The starting design, a 63-residue minibinder, sat with one strand paired along a strand of its target, dTDP-4-dehydrorhamnose 3,5-epimerase from Candidatus Spechtbacteria. All structures here were computer models, and all binding outcomes were predictions rather than measurements.

Target sequence: MKSYQEIDTPINGVKILLNKVASDNRGHFLDLAETDNPLFKDVKHLHASIATTKHIARGEHYHYKLTENFYVLNGTSLFIMHDFNEDSPTYGKTYALILGDGKEKPNTNLETYYIGEGQLAQISISPKIYHAFWPLTDDDAVIFVTGNTGYDAQDYGKPKIEEIPGAVEILKQHGIT

Starting binder: MKVWIFVSEDGIIYIIVDKFIIRMATSSAKNSGSLSDEAIEALFDAEDEEEARQALRDAGINV

Modelled complex:
Amino acid sequence: MKSYQEIDTPINGVKILLNKVASDNRGHFLDLAETDNPLFKDVKHLHASIATTKHIARGEHYHYKLTENFYVLNGTSLFIMHDFNEDSPTYGKTYALILGDGKEKPNTNLETYYIGEGQLAQISISPKIYHAFWPLTDDDAVIFVTGNTGYDAQDYGKPKIEEIPGAVEILKQHGIT
Amino acid sequence: MKVWIFVSEDGIIYIIVDKFIIRMATSSAKNSGSLSDEAIEALFDAEDEEEARQALRDAGINV
Repeated sequence: MKSYQEIDTPINGVKILLNKVASDNRGHFLDLAETDNPLFKDVKHLHASIATTKHIARGEHYHYKLTENFYVLNGTSLFIMHDFNEDSPTYGKTYALILGDGKEKPNTNLETYYIGEGQLAQISISPKIYHAFWPLTDDDAVIFVTGNTGYDAQDYGKPKIEEIPGAVEILKQHGIT
Repeated sequence: MKVWIFVSEDGIIYIIVDKFIIRMATSSAKNSGSLSDEAIEALFDAEDEEEARQALRDAGINV
């Protein structure tokens, strides 16, 4: 029996994994070391993004080789992704979603996933998928990121947000200018 | 908000963020079994990083 459910997205290189969470009145325990999810068996890199100011972007790039997994552990954040992989059947697609802790739920037509509904959402992002994220709430946004390669300064592409079809409109719809 | 990260000698990462405890394996990790309920309780009760580290050590985890 799997410890997670995998959900396809409109972008071929982007998957959502809903990881089961053991919860009680004190908190949540997530054992990803015992998972049958192959993405956790090749972790070479881990870092945290802790953002204290809402509406300030993080990420804003894609990688040529690195596959990353994102986990929102506190706060609520908007993610925008775009497929720059010319070999992908979804090349040129933009996709956005919201991950959060459920304490503040924005009024939105985007897909949303919140902690404590028996799950913790993970976004798996393949190479050549642009990704950026914005805190939407005033509390600190804590986002953990794991990856399957070590740091490589040559592994980055950094298109501007204006190059991402639909992104500026999505940001405006969420109060970000 | 508390954010504590430990890496055991067996290659297991323990992340404590407020009301979250996350256990992850690195690619070189060796099987060490999951946390007991007692260890989880002690980690949630920890008031600082040293108490969290001691809770892991009391559970037999080399951090």

Binder residues 19 to 23 made backbone hydrogen bonds to the target between His28 and Ala33. The binder's sheet covered a hydrophobic target patch including Leu46, Leu73 and Phe144, while its helix lay by target Arg26 and Phe29. Each variant was compared with the reference, the best design up to that point.

## Variant 1: V17W + I21V + A25W

Binder Val17 had touched target Leu73 and Phe144, Ile21 had paired with the target strand and contacted its Phe29, and Ala25 had met target Ala33. The variant was predicted to underperform the reference badly, and no reliable pose emerged. Two added tryptophans may have crowded the interface.

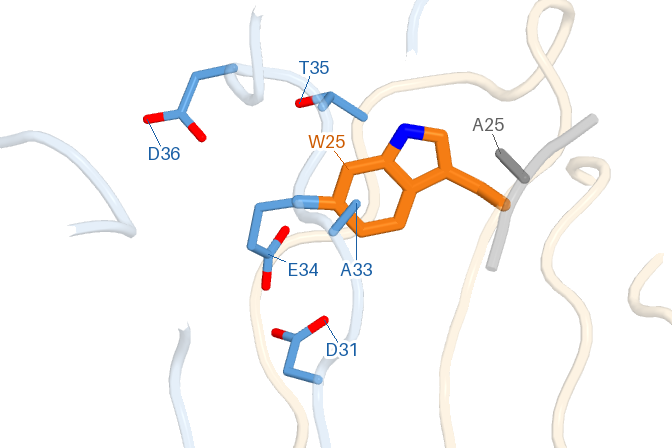
A25W near target Ala33 and Glu34, with the old side chain gray, the new one orange and target residues blue. Here and below, any dashes link polar atoms that lie close in one sampled model; the discussion ignores those that don't recur across predictions.

## Variant 2: I21M + R23H

Beside binder Ile21, Arg23 had formed salt bridges with target Asp31 and Glu34. Predicted binding was far worse, with no dependable placement. Histidine, shorter and mostly neutral, probably could not keep those bridges, though methionine's lower strand preference may also have mattered.

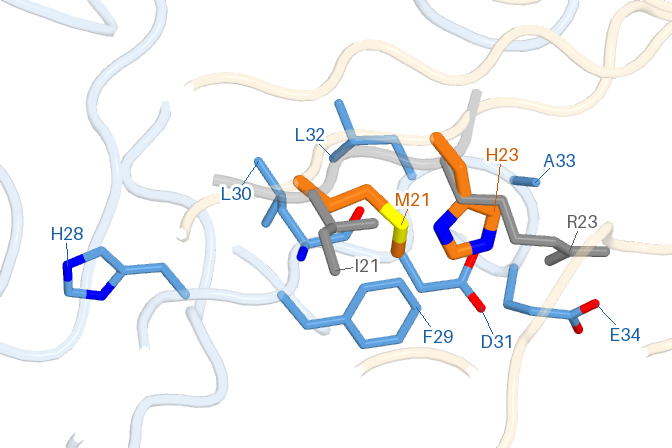
R23H and I21M, laid onto the earlier pose, along target His28 to Glu34.

## Variant 3: R23L + A25E + S34V

Like binder Arg23, Ser34 had bonded to target Asp31; Ala25 had rested on target Ala33. With these swaps, computed binding fell steeply, and the pose became uncertain. Removing both partners of Asp31 while adding negative charge plausibly suited this acidic stretch poorly.

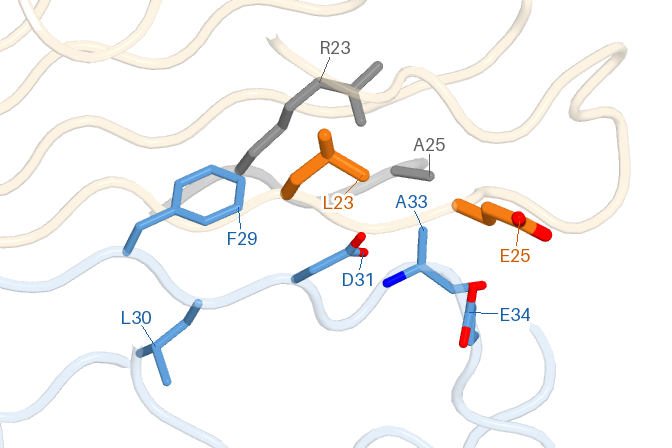
R23L and A25E near target Asp31, Ala33 and Glu34.

## Variant 4: I15Y + S27E + E41G

Binder Ile15 had contacted target Phe144, Ser27 target Asp42 through Lys44, and Glu41 target Arg26. Together, the swaps appeared to favor binding in the model, and this became the reference. Tyr15 added contacts with target Leu46 and Ala48, hydrogen-bonding to the latter's backbone. Glu27 formed a salt bridge with target Lys44 despite nearby Asp42, while Gly41 only grazed target Arg26. Either gain could have contributed.

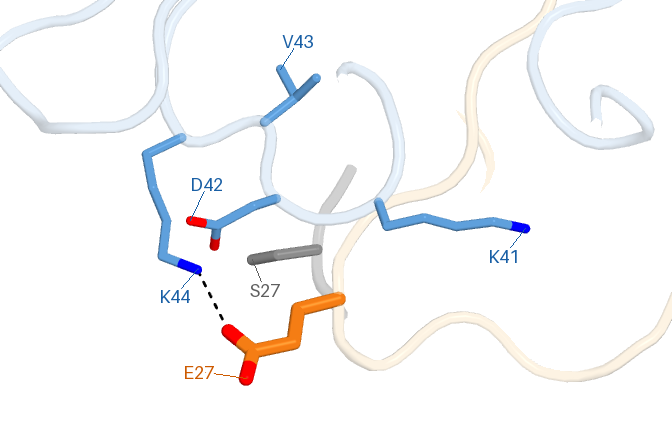
S27E beside target Asp42, Val43 and Lys44.

## Variant 5: F20L + A25P

Binder Phe20 had nestled among target His28, Leu73, Ile115 and Leu120, and Ala25 against target Ala33. Expected binding was worse than the reference's. Pro25 gained target Leu32 and Phe40, but the smaller Leu20 lost target Ile115, perhaps leaving that pocket underfilled.

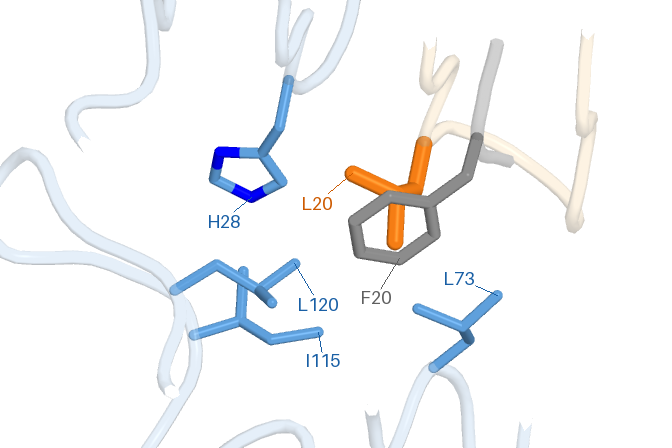
F20L among target His28, Leu73, Ile115 and Leu120.

## Variant 6: F20L + G41D

Binder Phe20 had filled that pocket, and Gly41 had brushed target Arg26. The modelled variant underperformed the reference. Asp41 gained a salt bridge to target Arg26, but Leu20 again missed target Ile115, suggesting, without isolating it, that the aromatic ring mattered.

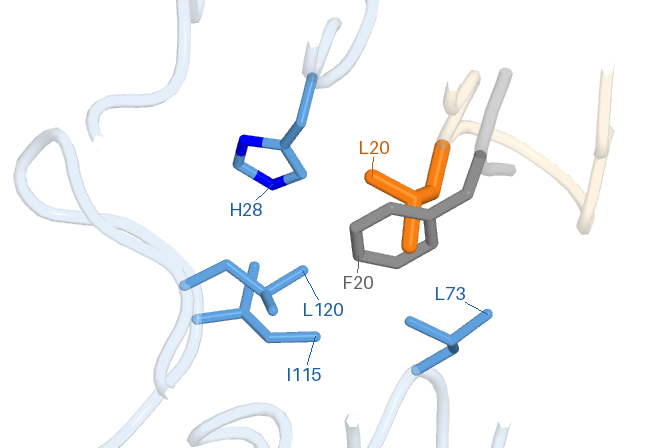
F20L with target His28, Leu73, Ile115 and Leu120.

## Variant 7: I40K + F44Y

Binder Ile40 had leaned on target Phe29, and Phe44 on target Arg26, Gly27 and His28. Predicted binding came out better, making this the reference. Both new side chains kept those contacts, and Tyr44 added a hydrogen bond to the backbone of target His28. Its hydroxyl was a plausible source of the gain, although Lys40 arrived with it.

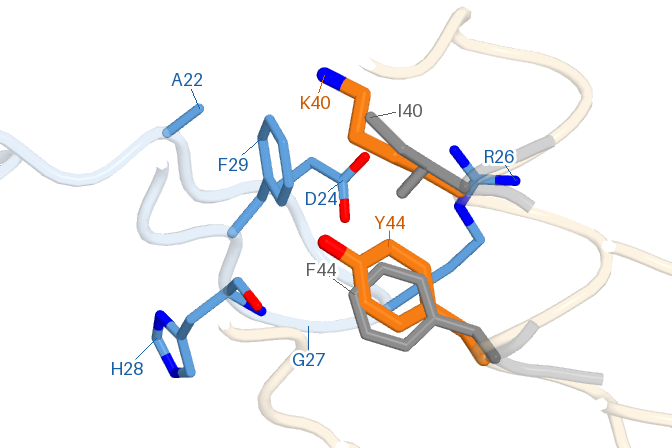
F44Y and I40K against target Arg26 to Phe29.

## Variant 8: I22L + D37I

Binder Ile22 had packed against target Leu30, Leu32 and Phe144, whereas Asp37 had scarcely reached target Arg26. Computed binding dropped sharply, leaving no trustworthy pose. Losing a beta-branched residue may have unsettled the pairing strand, or losing aspartate may have disturbed the helix.

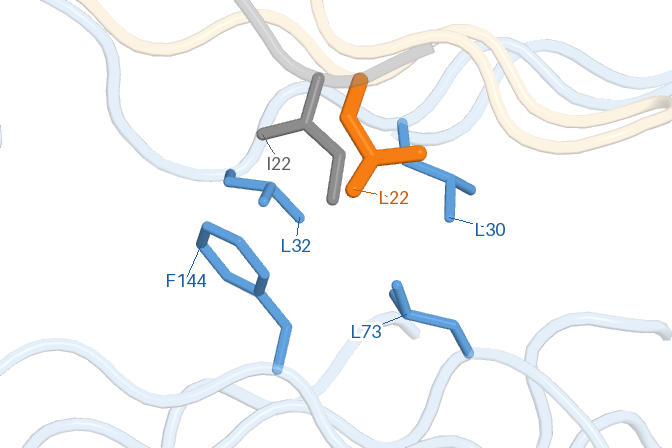
I22L near target Leu30, Leu32, Leu73 and Phe144.

## Variant 9: A25P + G41D

Binder Ala25 had touched target Ala33, and Gly41 had skimmed target Arg26. The pair appeared to disfavor binding in the model. Pro25 again reached target Leu32 and Phe40, and Asp41 bridged to target Arg26 but approached the like-charged Asp24. Binder Tyr15 also lost target Leu46 and His47, so repulsion or a shifted fit may have outweighed the gains.

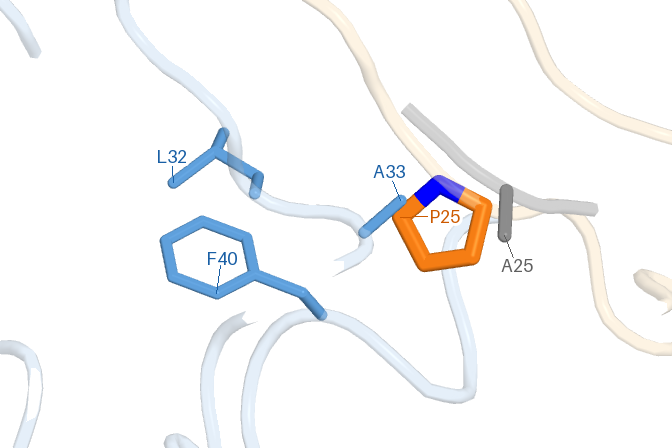
A25P beside target Leu32, Ala33 and Phe40.

## Variant 10: A25W + G41W

The same small binder residues, lying by target Ala33 and Arg26 respectively, became tryptophans. Expected binding was far worse than the reference's, and no convincing pose was found. At least one site probably lacked room for so large a ring.

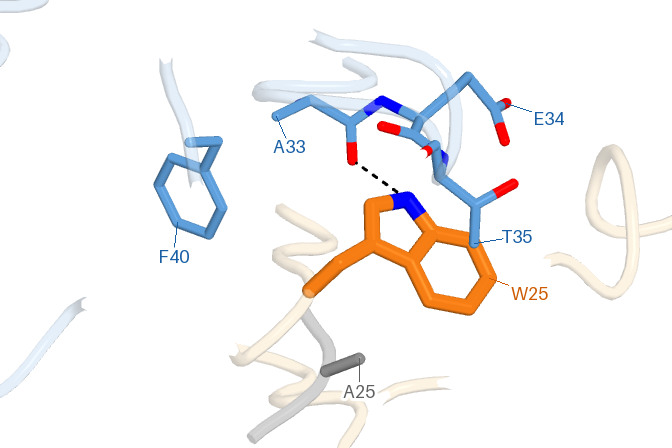
A25W near target Ala33, Glu34, Thr35 and Phe40.

## Variant 11: K19F + L35M

Binder Lys19 had made a backbone bond with target His28, and Leu35 had contacted target Phe29. The variant was predicted to perform far below the reference. Both contacts survived, but binder Ile13 lost target Leu46, and Tyr15 lost target His47 and Ala48. The local contacts did not explain the decline.

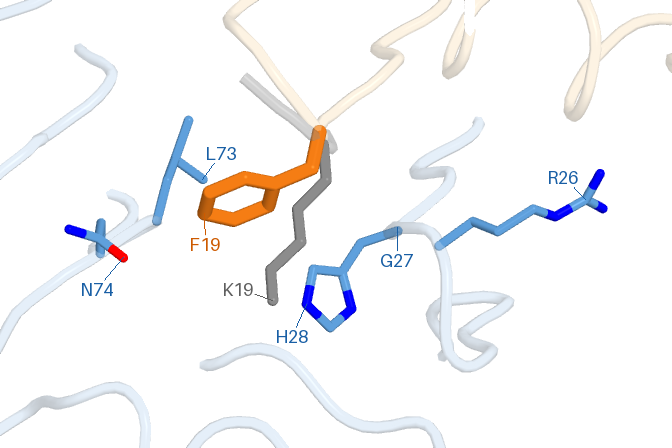
K19F near target Arg26, His28 and Asn74.

## Variant 12: K30T + N31G + G41D

Binder Lys30 had lacked a steady partner, while Asn31 and Gly41 had only grazed target Glu34 and Arg26, respectively. Predicted binding was much worse. Thr30 and Gly31 made no lasting contact, and Asp41 sat near target Asp24 without a salt bridge. Binder Tyr15 and Tyr44 also lost some packing. Repulsion or a looser loop may have been responsible.

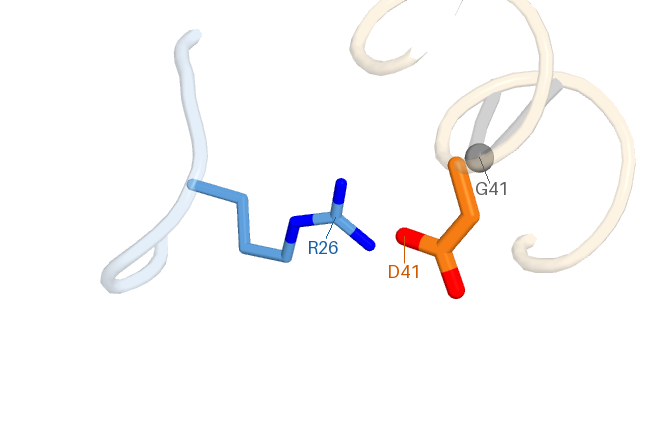
G41D beside target Arg26.

## Variant 13: I21M + Y44M

Binder Ile21 had lain on target Phe29, and Tyr44 had covered target Arg26 to His28. Computed binding fell heavily, with no reliable pose. Methionine offered neither ring nor hydroxyl at position 44. Every variant replacing Ile21 had also lost its pose, hinting that its shape mattered, though it never changed alone.

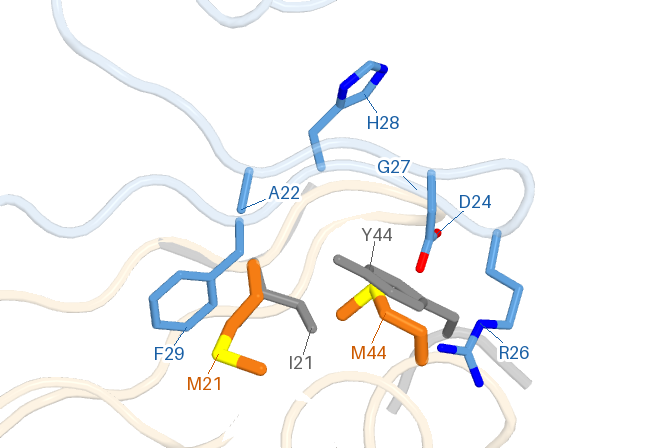
Y44M and I21M along target Arg26 to Phe29.

## Variant 14: E27D + S34P + Y44F

Binder Glu27 had bridged to target Lys44, while Ser34 and Tyr44 had hydrogen-bonded to target Asp31 and His28, respectively. In the model, the combination appeared to disfavor binding strongly. Asp27 kept the bridge, Pro34 touched target Glu34, and Phe44 kept its packing. Both hydroxyl-mediated bonds disappeared, a likely part of the cost.

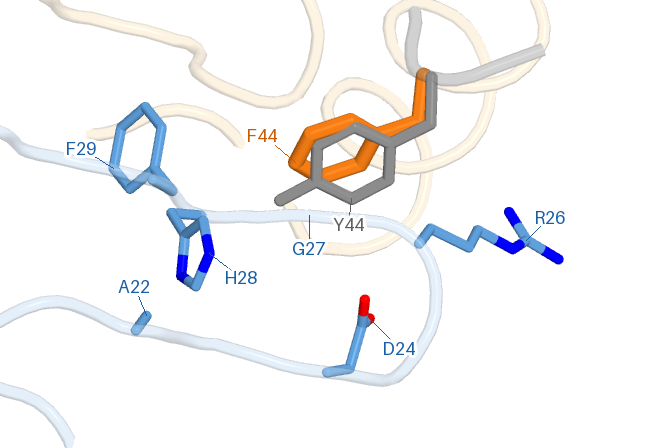
Y44F against target Arg26, Gly27 and His28.

## Variant 15: Y15I + G33K

Binder Tyr15 had contacted target Leu46, His47, Ala48 and Phe144, and Gly33 had brushed target Glu34. Expected binding was better, and this became the reference. Ile15 kept only target Leu46 and Phe144, and Lys33 found no steady partner. Binder Ile5 and Val17 gained target Phe144 as Ile22 and Met24 lost it. Repacking, or added positive charge near an acidic surface, may have helped; Tyr15's hydrogen bond was evidently dispensable.

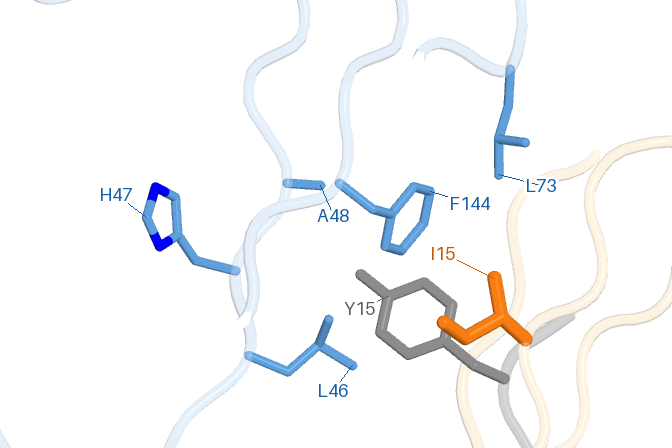
Y15I near target Leu46, Ala48 and Phe144.

## Variant 16: I5V + S34N

Binder Ile5 had touched target Leu46 and Phe144, and Ser34 had bonded to target Asp31. The modelled variant underperformed the reference. Val5 no longer reached target Leu46, Asn34 lost the hydrogen bond, and binder Arg23 lost its bridge to target Glu34. Either thinner packing or weaker polar pairing could have explained the drop.

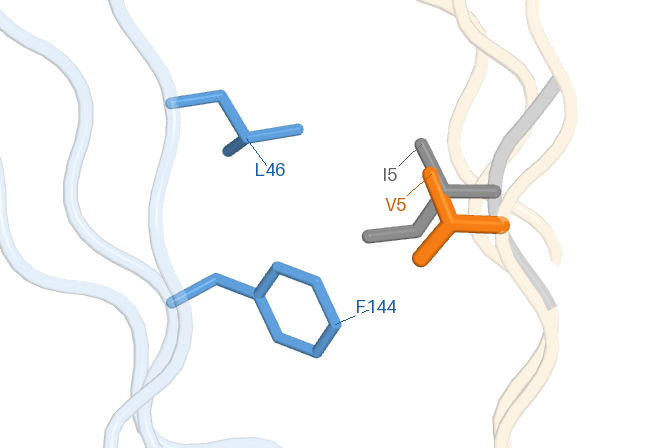
I5V beside target Leu46 and Phe144.

## The final design

Variant 15 was the overall best, carrying S27E + G33K + I40K + E41G + F44Y. It had a confidently modelled interface and was predicted to bind far better than the start.

Final binder: MKVWIFVSEDGIIYIIVDKFIIRMATESAKNSKSLSDEAKGALYDAEDEEEARQALRDAGINV

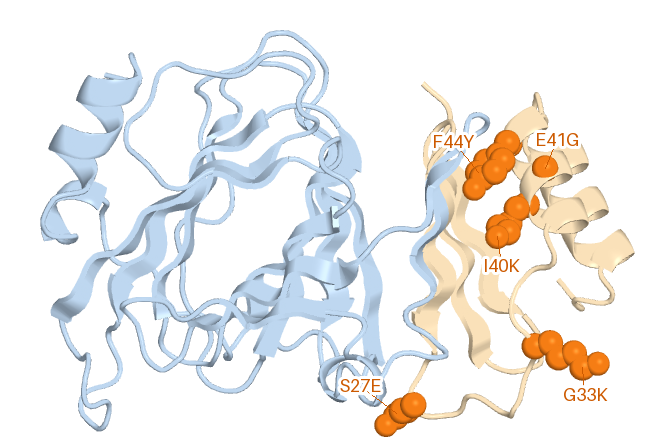
The final complex, with the target pale blue, the binder pale orange and side chains changed from the start as orange spheres.

Since swaps always came in groups, preferences at single positions remained inferences. The predictions favored an intact pairing strand on the binder, with aromatic Phe20 reaching target Ile115, beta-branched Ile21 and Ile22, and Arg23 meeting target Asp31 and Glu34. They favored branched hydrophobic side chains at binder positions 5, 15 and 17 over the target's Leu46, Leu73 and Phe144 patch. Around this core, they favored binder Glu27 by target Lys44, Ser34 by target Asp31, and Tyr44 bonding to target His28.

Binder positions 25 and 41 fared best as alanine and glycine. The predictions argued against tryptophan at either, proline or glutamate at 25, aspartate at 41, and giving up the binder's hydroxyls at 34 and 44.